Client: The target is a winged helix-turn-helix transcriptional regulator from Thermomonosporaceae.

Target sequence: MMVELDGEAPLRVQLADLVAARIADGTYPPRTAIPSGAELAAECDVSPRTATEAVKILKARGLVRGVPGKAVIVKADALDVLESTAPEAG

Starting nanobody, numbered sequentially along the chain: QVQLVESGGGLVQPGGSLRLSCAASGFTLRTYNVGWFRQDPGKEREFVAALKPLGGTTAYADSVKGRFTISRDNAKNTLYLQMNNPKPEDTAVYYCARIAPSGLEFTESSVDYWGQGTQVTVSS

Modelled complex:
Amino acid sequence: MMVELDGEAPLRVQLADLVAARIADGTYPPRTAIPSGAELAAECDVSPRTATEAVKILKARGLVRGVPGKAVIVKADALDVLESTAPEAG
Amino acid sequence: QVQLVESGGGLVQPGGSLRLSCAASGFTLRTYNVGWFRQDPGKEREFVAALKPLGGTTAYADSVKGRFTISRDNAKNTLYLQMNNPKPEDTAVYYCARIAPSGLEFTESSVDYWGQGTQVTVSS
């Protein structure tokens, strides 16, 4: 499943969509950690604040959960959430 | 499954131009570091150009800077290399590549997927 990105959206939304696409294609499997905000910021050449806001968006979408002081984890049902919010869902 | 399929290689005269294409499937190009490498027979593949995710920051090998341009078409999920003013030393097999998310350097060892390659020959 390929996730389409909106290049006109704010960078925080674009980064959240990037992470969602990587969850959807299996790069970040359910129940595993995504890279830290700092790691995402370095990879994508965006500010740390952009990365922090992107993670907040992912949490609000129900795709990830934070473990205080540790990591941000892909939720067990993340793929189901992505399918229910796909553009052609009906 | 991830696939990268190059096209557009061939014979070009010095000072001309050629555009290489790389059609990607199984992933969204814009969400990964992607690039072009090239290889002379019997040598390691060397970096040519890369494009970072999202905003698309570019990086180029010194030998091609100012002459080659990397770009992508997000709607077609296709990566391009525009080769202007090619020189005989640009003759090589050109490979499209996806850089592993953990890889922050544009080296052969950081590539997780390669295309099959396309030959570019700059005639004299």

Consultant: Every structure, gain, loss and tie here is a computational estimate, not a measurement.

Client: Does Pro53→Tyr + Pro101→Leu enhance the nanobody's binding?

Consultant: No, predicted binding falls sharply, so the starting design remains our template, the best so far. Its Pro53, in the CDR2 loop, rests against target Leu18 and Cys44, while Pro101 in CDR3 only grazes the target. The variant has no reliable pose. Tyrosine may be too bulky, or losing the rigid prolines may reshape the loops.

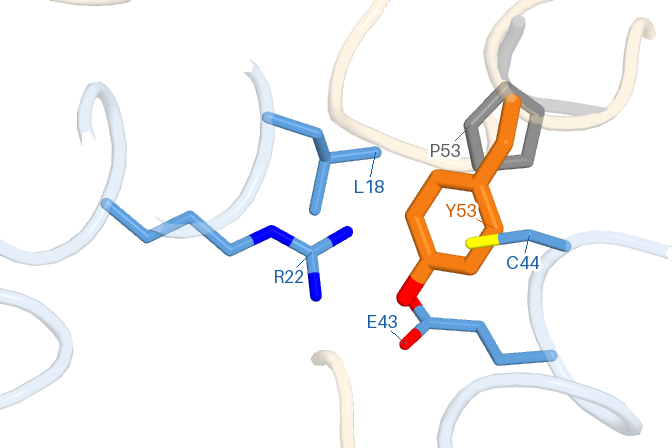
Pro53→Tyr is overlaid on the earlier pose near target Leu18 and Cys44, with the old side chain gray, the new orange and target residues blue. Dashes in these pictures mark polar contacts in a single prediction; the description keeps to bonds found in a majority of the models.

Client: Does Arg30→Ser + Thr31→Val make a better or a worse binder?

Consultant: A much better one, by prediction, and it becomes the template. In CDR1, Ser30 gives up arginine's hydrogen bond to target Gln14. Val31 keeps threonine's packing on target Leu5 and Ala21 and its backbone hydrogen bond to Arg22, though not its Leu18 contact. Exchanging a hydroxyl for a methyl plausibly suits this nonpolar patch, but neither replacement is tested alone.

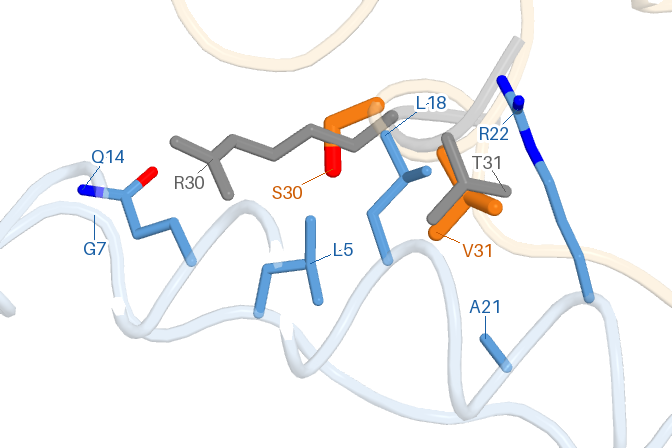
Arg30→Ser and Thr31→Val appear with target Leu5, Gln14, Ala21 and Arg22.

Client: Where does Tyr32→His + Leu104→Lys land relative to the template?

Consultant: Below it in the predictions. Tyr32 in CDR1 lies against target Arg22 and hydrogen-bonds to Asp25 and Thr27; the shorter histidine loses the Thr27 bond. In CDR3, Leu104 leans on target Glu43, whereas lysine finds no lasting partner despite its opposite charge.

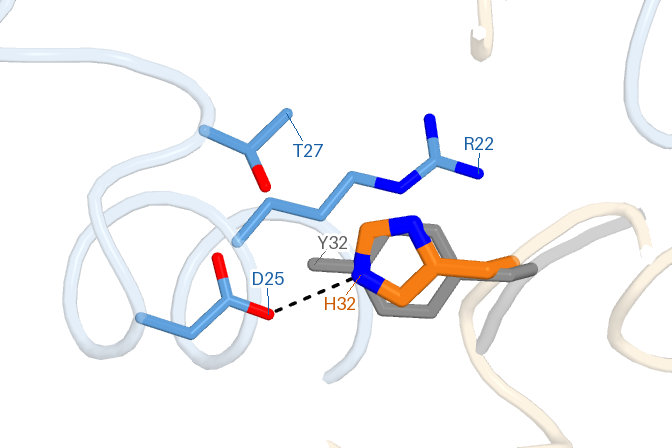
Tyr32→His is shown beside target Arg22, Asp25 and Thr27.

Client: Does Ser30→Ile + Pro53→Tyr strengthen binding?

Consultant: No, it is expected to bind far less well, with no dependable pose. Ser30 only brushes the target, while Pro53 sits against its Leu18 and Cys44. Both trials with Tyr53 fare badly, suggesting little room for a large ring.

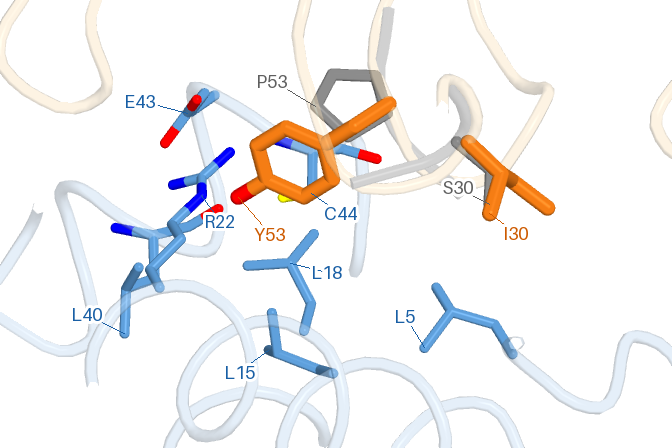
Ser30→Ile and Pro53→Tyr are laid onto the earlier pose near target Leu5, Leu18 and Cys44.

Client: Is the binder better or worse with Phe27→Tyr + Lys52→Asp?

Consultant: Far worse, as modelled, and its placement is uncertain. Phe27 in CDR1 hardly meets target Met2, but Lys52 in CDR2 forms a salt bridge with target Asp45. Aspartate would put a negative charge beside that acidic stretch, so repulsion is a reasonable suspicion.

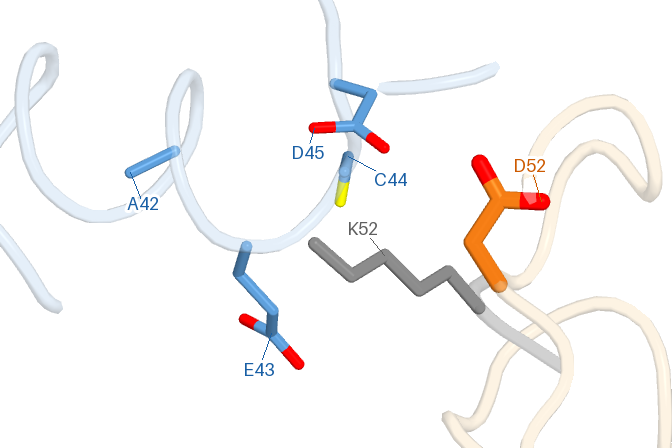
Lys52→Asp is superimposed on the earlier pose beside target Glu43 and Asp45.

Client: How does Asn33→Ser + Gly55→Arg compare with the template?

Consultant: It is predicted to land above it, and both replacements carry forward. Ser33 in CDR1 drops asparagine's hydrogen bond to target Glu43. In CDR2, where Gly55 made no steady contact, arginine reaches target Leu11 and Val46. Its long hydrocarbon stem can cover nonpolar surface, which may outweigh the lost bond.

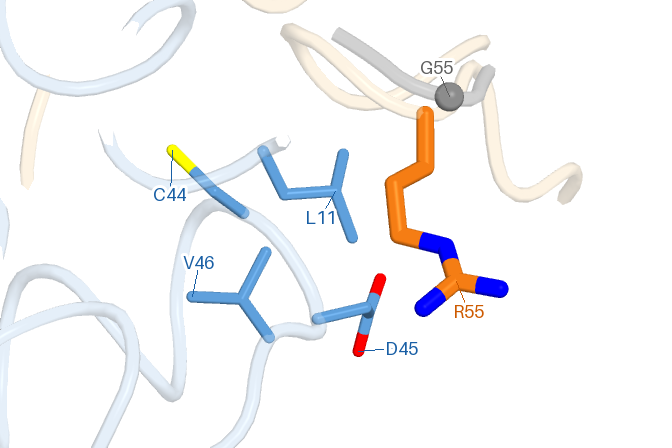
Gly55→Arg is drawn with target Leu11, Asp45 and Val46.

Client: Does Phe27→Ile + Thr28→Phe improve binding?

Consultant: No, it reduces predicted binding. The binder's position 27 stays marginal. Thr28 in CDR1 hydrogen-bonds to the backbone of target Val3; phenylalanine still touches Val3 but has no hydroxyl for that bond. The binder's Val31 and Pro53 also lose some contacts and gain others, so the cost may be spread out.

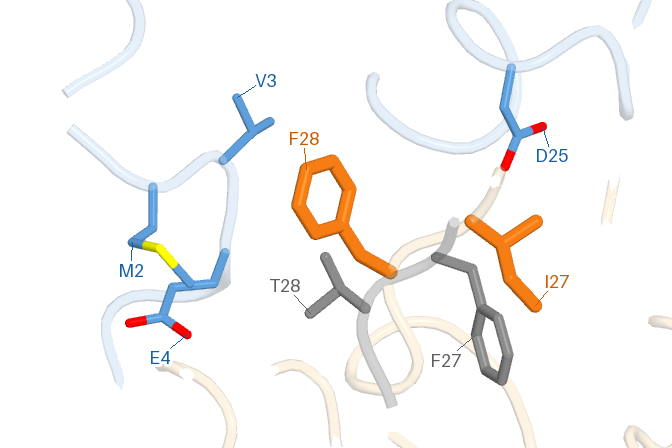
Phe27→Ile and Thr28→Phe appear near target Met2, Val3 and Asp25.

Client: Better or worse with Gly26→Pro + Ser102→Gly?

Consultant: Neither; the prediction is comparable, and the template stays. Position 26 in CDR1 only skims the target's N-terminus with either residue. In CDR3, Gly102 adds a backbone hydrogen bond to target Glu43 and Leu104 reaches Ala42, but Pro101 leaves target Arg22. These changes may cancel.

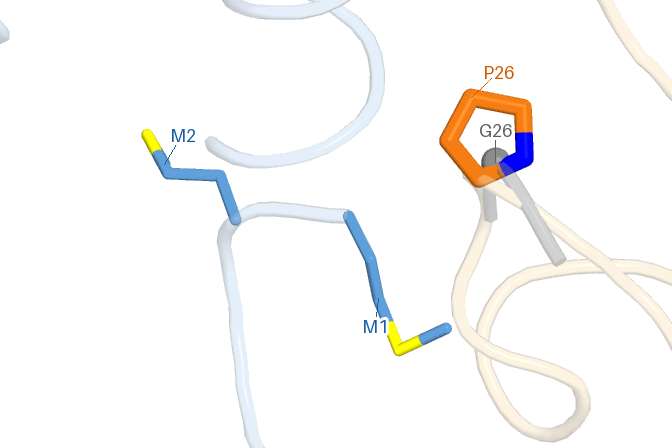
Gly26→Pro is shown beside target Met1 and Met2.

Client: Where does Val31→Met + Leu54→Gln fall?

Consultant: Far below the template, by prediction. Leu54 in CDR2 nestles among target Gln14, Leu15, Leu18 and Cys44. Glutamine hydrogen-bonds to the Gln14 backbone but loses Leu15 and Cys44, probably a poor trade in a largely hydrophobic site. Met31 gains target Leu18 while giving up valine's packing on Leu5 and Arg22.

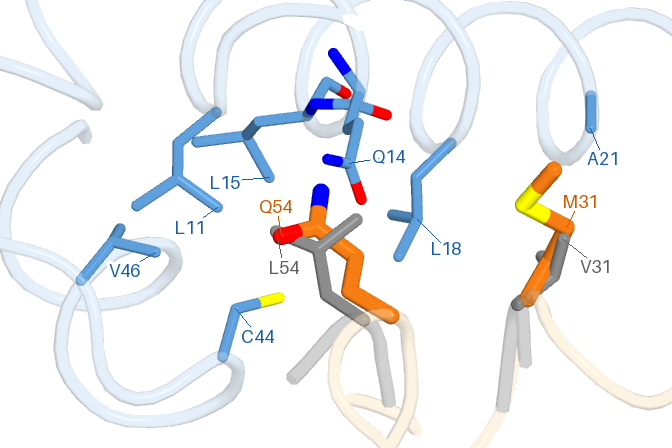
Val31→Met and Leu54→Gln appear among target Gln14, Leu15, Leu18, Ala21 and Cys44.

Client: Does Pro53→Trp + Leu54→Val enhance binding?

Consultant: No, computed binding drops steeply, and no convincing pose emerges. Pro53 lies against target Glu43 and Cys44, with Leu54 in the adjoining hydrophobic site. Tryptophan may crowd the first spot, while valine may be too short for the second.

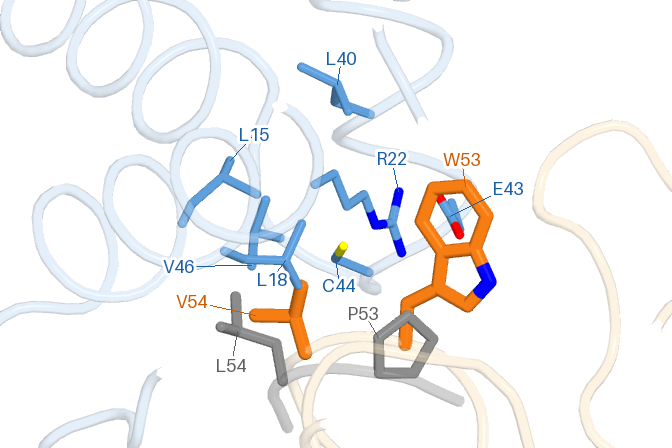
Pro53→Trp and Leu54→Val are overlaid on the earlier pose near target Leu15, Leu18, Glu43 and Cys44.

Client: Does Ser30→Arg + Lys52→Arg give a better or a worse binder?

Consultant: A better one in the predictions, and it is the new template. The restored Arg30 again lies along target Leu5 and hydrogen-bonds to Gln14. Arg52 exchanges lysine's salt bridge with target Asp45 for a hydrogen bond to the Glu43 backbone. The binder's Pro53 and Leu104 gain packing, though Arg55 leaves target Val46. Either arginine could be responsible, but the result hints that Val31 drove the earlier gain with Ser30.

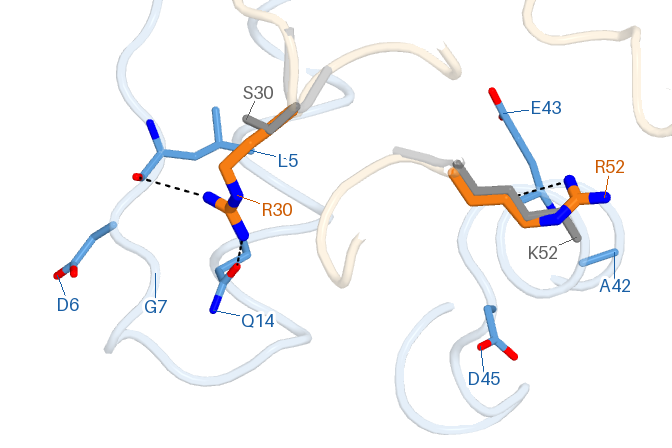
Ser30→Arg and Lys52→Arg are drawn with target Leu5, Gln14, Glu43 and Asp45.

Client: Where does Phe27→His + Val31→Ile stand against the template?

Consultant: Below it, as computed. His27 loses a faint contact with target Met2. The larger Ile31 gains target Leu18 but stops packing on Arg22, and the binder's Pro53 loses Leu18. Isoleucine may nudge its neighbor aside, though the contacts do not settle the cause.

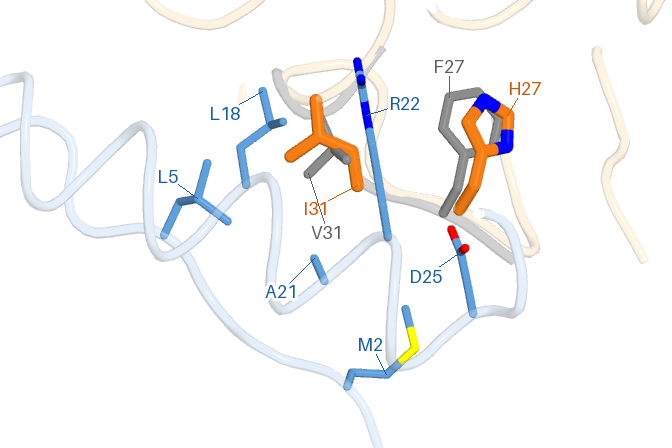
Phe27→His and Val31→Ile appear with target Met2, Leu5, Leu18 and Arg22.

Client: Is binding enhanced by Tyr32→Glu + Leu104→Phe?

Consultant: No, it is predicted to weaken greatly. Glu32 forms a salt bridge with target Arg22, but loses tyrosine's hydrogen bonds and sits near the like charges of target Asp25 and Glu43, which probably repel it. Phe104 only grazes target Ala42 and Glu43, where leucine packed.

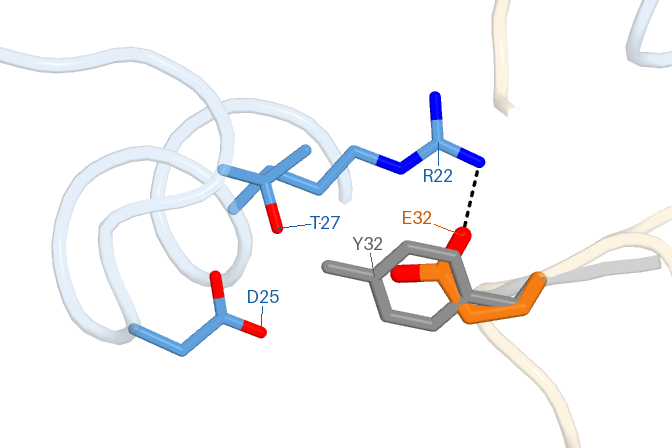
Tyr32→Glu is shown with target Arg22, Asp25 and Thr27.

Client: Would Arg30→Val + Leu54→Asn be better or worse?

Consultant: Worse, by prediction. Val30 keeps target Leu5 but cannot hydrogen-bond to Gln14. Asn54 bonds to Gln14 instead, yet abandons target Leu15, Leu18 and Cys44. As with glutamine, a polar bond seems not to repay the loss of leucine's packing.

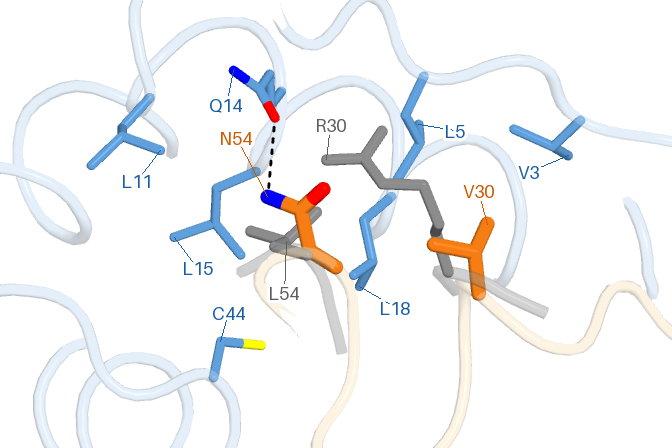
Arg30→Val and Leu54→Asn appear near target Leu5, Gln14, Leu15, Leu18 and Cys44.

Client: Where does Leu54→Ile + Arg55→Phe land?

Consultant: Far below the template in the modelling, without a trustworthy pose. In the template, Arg55 rests on target Leu11 and hydrogen-bonds to the Asp45 backbone, a bond phenylalanine's ring cannot make. Ile54 is hydrophobic but branches closer to the backbone than leucine, so shape may matter too.

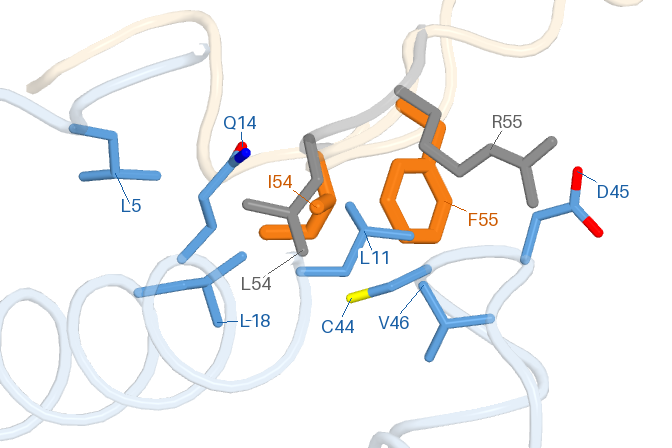
Leu54→Ile and Arg55→Phe are laid onto the earlier pose near target Leu11, Leu18, Cys44 and Asp45.

Client: Does Tyr32→Pro + Arg98→His strengthen binding?

Consultant: No, expected binding is much weaker, and the pose is unresolved. Arg98 in CDR3 only skims target Asp25 and Thr27. Proline removes the ring and hydroxyl with which Tyr32 engages those residues and target Arg22, and it may also distort CDR1.

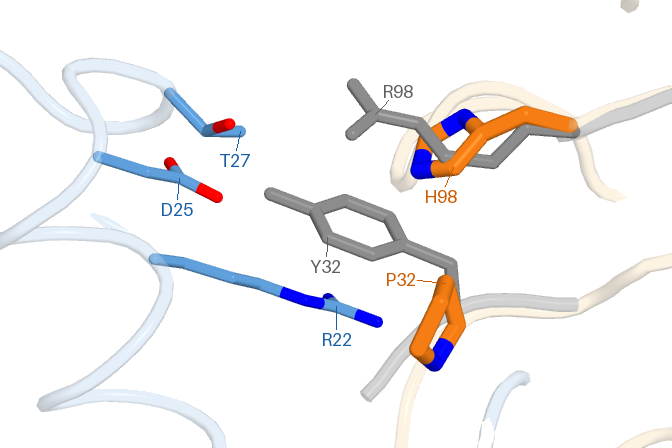
Tyr32→Pro and Arg98→His are superimposed on the earlier pose by target Arg22, Asp25 and Thr27.

Client: Is Arg30→Gln + Arg52→Trp a better or a worse binder?

Consultant: Much worse, by prediction, with no credible placement. The arginines hydrogen-bond to target Gln14 and the Glu43 backbone, respectively. The template has done without Arg30 before, so I suspect the bulky, uncharged Trp52 beside the target's acidic stretch.

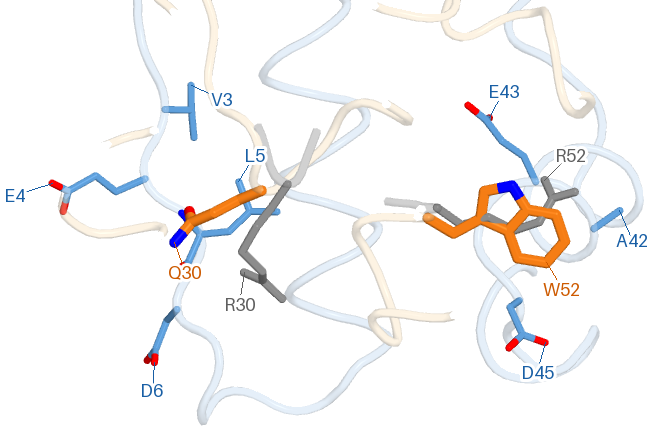
Arg30→Gln and Arg52→Trp are overlaid on the earlier pose near target Leu5, Glu43 and Asp45.

Client: How does Thr28→Val + Tyr32→Glu rank against the template?

Consultant: Far below it, as predicted. Valine resembles threonine in shape but lacks the hydroxyl that bonds to the backbone of target Val3. Glu32 again pairs with target Arg22 while sitting near Glu43, and the binder's Val31 loses packing on target Ala21 and Arg22. That salt bridge appears a poor substitute for tyrosine.

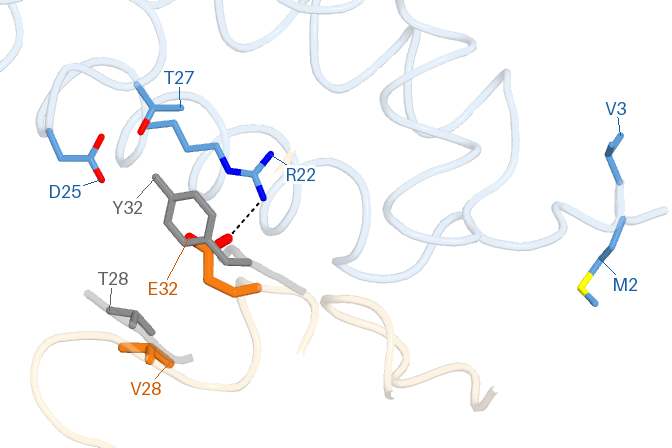
Thr28→Val and Tyr32→Glu appear with target Val3, Arg22, Asp25 and Thr27.

Client: Does Arg30→Lys + Tyr32→Asn enhance binding?

Consultant: No, modelled binding declines. Lys30 keeps the hydrogen bond to target Gln14 but no longer lies on Leu5. Asn32 scarcely reaches target Arg22 and loses the bonds to Asp25 and Thr27, while neighboring Val31 sheds packing. Polarity alone seems insufficient without tyrosine's reach.

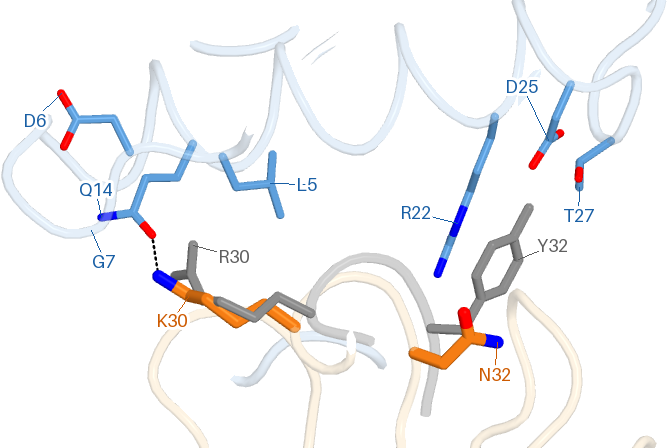
Arg30→Lys and Tyr32→Asn are drawn with target Leu5, Gln14, Arg22, Asp25 and Thr27.

Client: Which design is best overall?

Consultant: The template from the Ser30→Arg + Lys52→Arg trial. It differs from the start by Thr31→Val + Asn33→Ser + Lys52→Arg + Gly55→Arg and is predicted to bind far better, with a confidently modelled interface.

Final sequence: QVQLVESGGGLVQPGGSLRLSCAASGFTLRVYSVGWFRQDPGKEREFVAALRPLRGTTAYADSVKGRFTISRDNAKNTLYLQMNNPKPEDTAVYYCARIAPSGLEFTESSVDYWGQGTQVTVSS

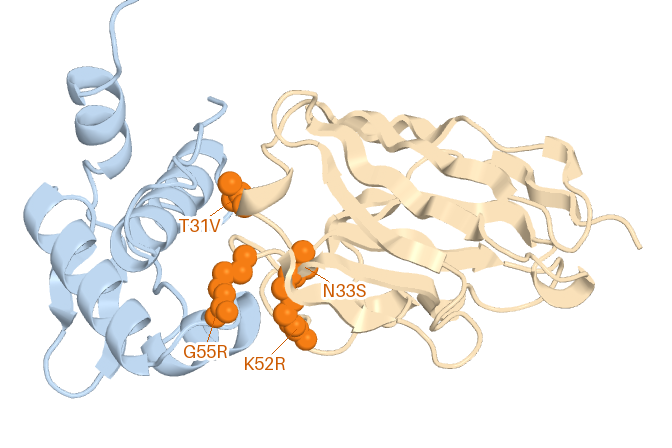
The final complex shows the target in pale blue and the binder in pale orange, with side chains that differ from the start as orange spheres.

Client: What does this target want from a binder?

Consultant: The predictions favor an interface carried by CDR1 and CDR2, though the paired replacements leave individual contributions uncertain. In CDR1, they favor Thr28's hydroxyl for the backbone of target Val3, a long Arg30 for Leu5 and Gln14, a compact nonpolar Val31 against Leu5 and Ala21, and Tyr32 spanning Arg22, Asp25 and Thr27.

In CDR2, they favor a small Pro53 and a hydrophobic Leu54 against target Leu18 and Cys44. Flanking these, Arg52 and Arg55 hydrogen-bond to the backbone of the target's acidic stretch, and the retained Thr57 bonds to Asp45. CDR3's Leu104 adds packing on target Ala42 and Glu43.

They disfavor designs with acidic residues at binder positions 32 or 52, large rings at 52, 53 or 55, side chains larger than valine at 31, and polar or differently branched ones at 54. A new hydrogen bond or salt bridge is not expected to help much when it costs close packing.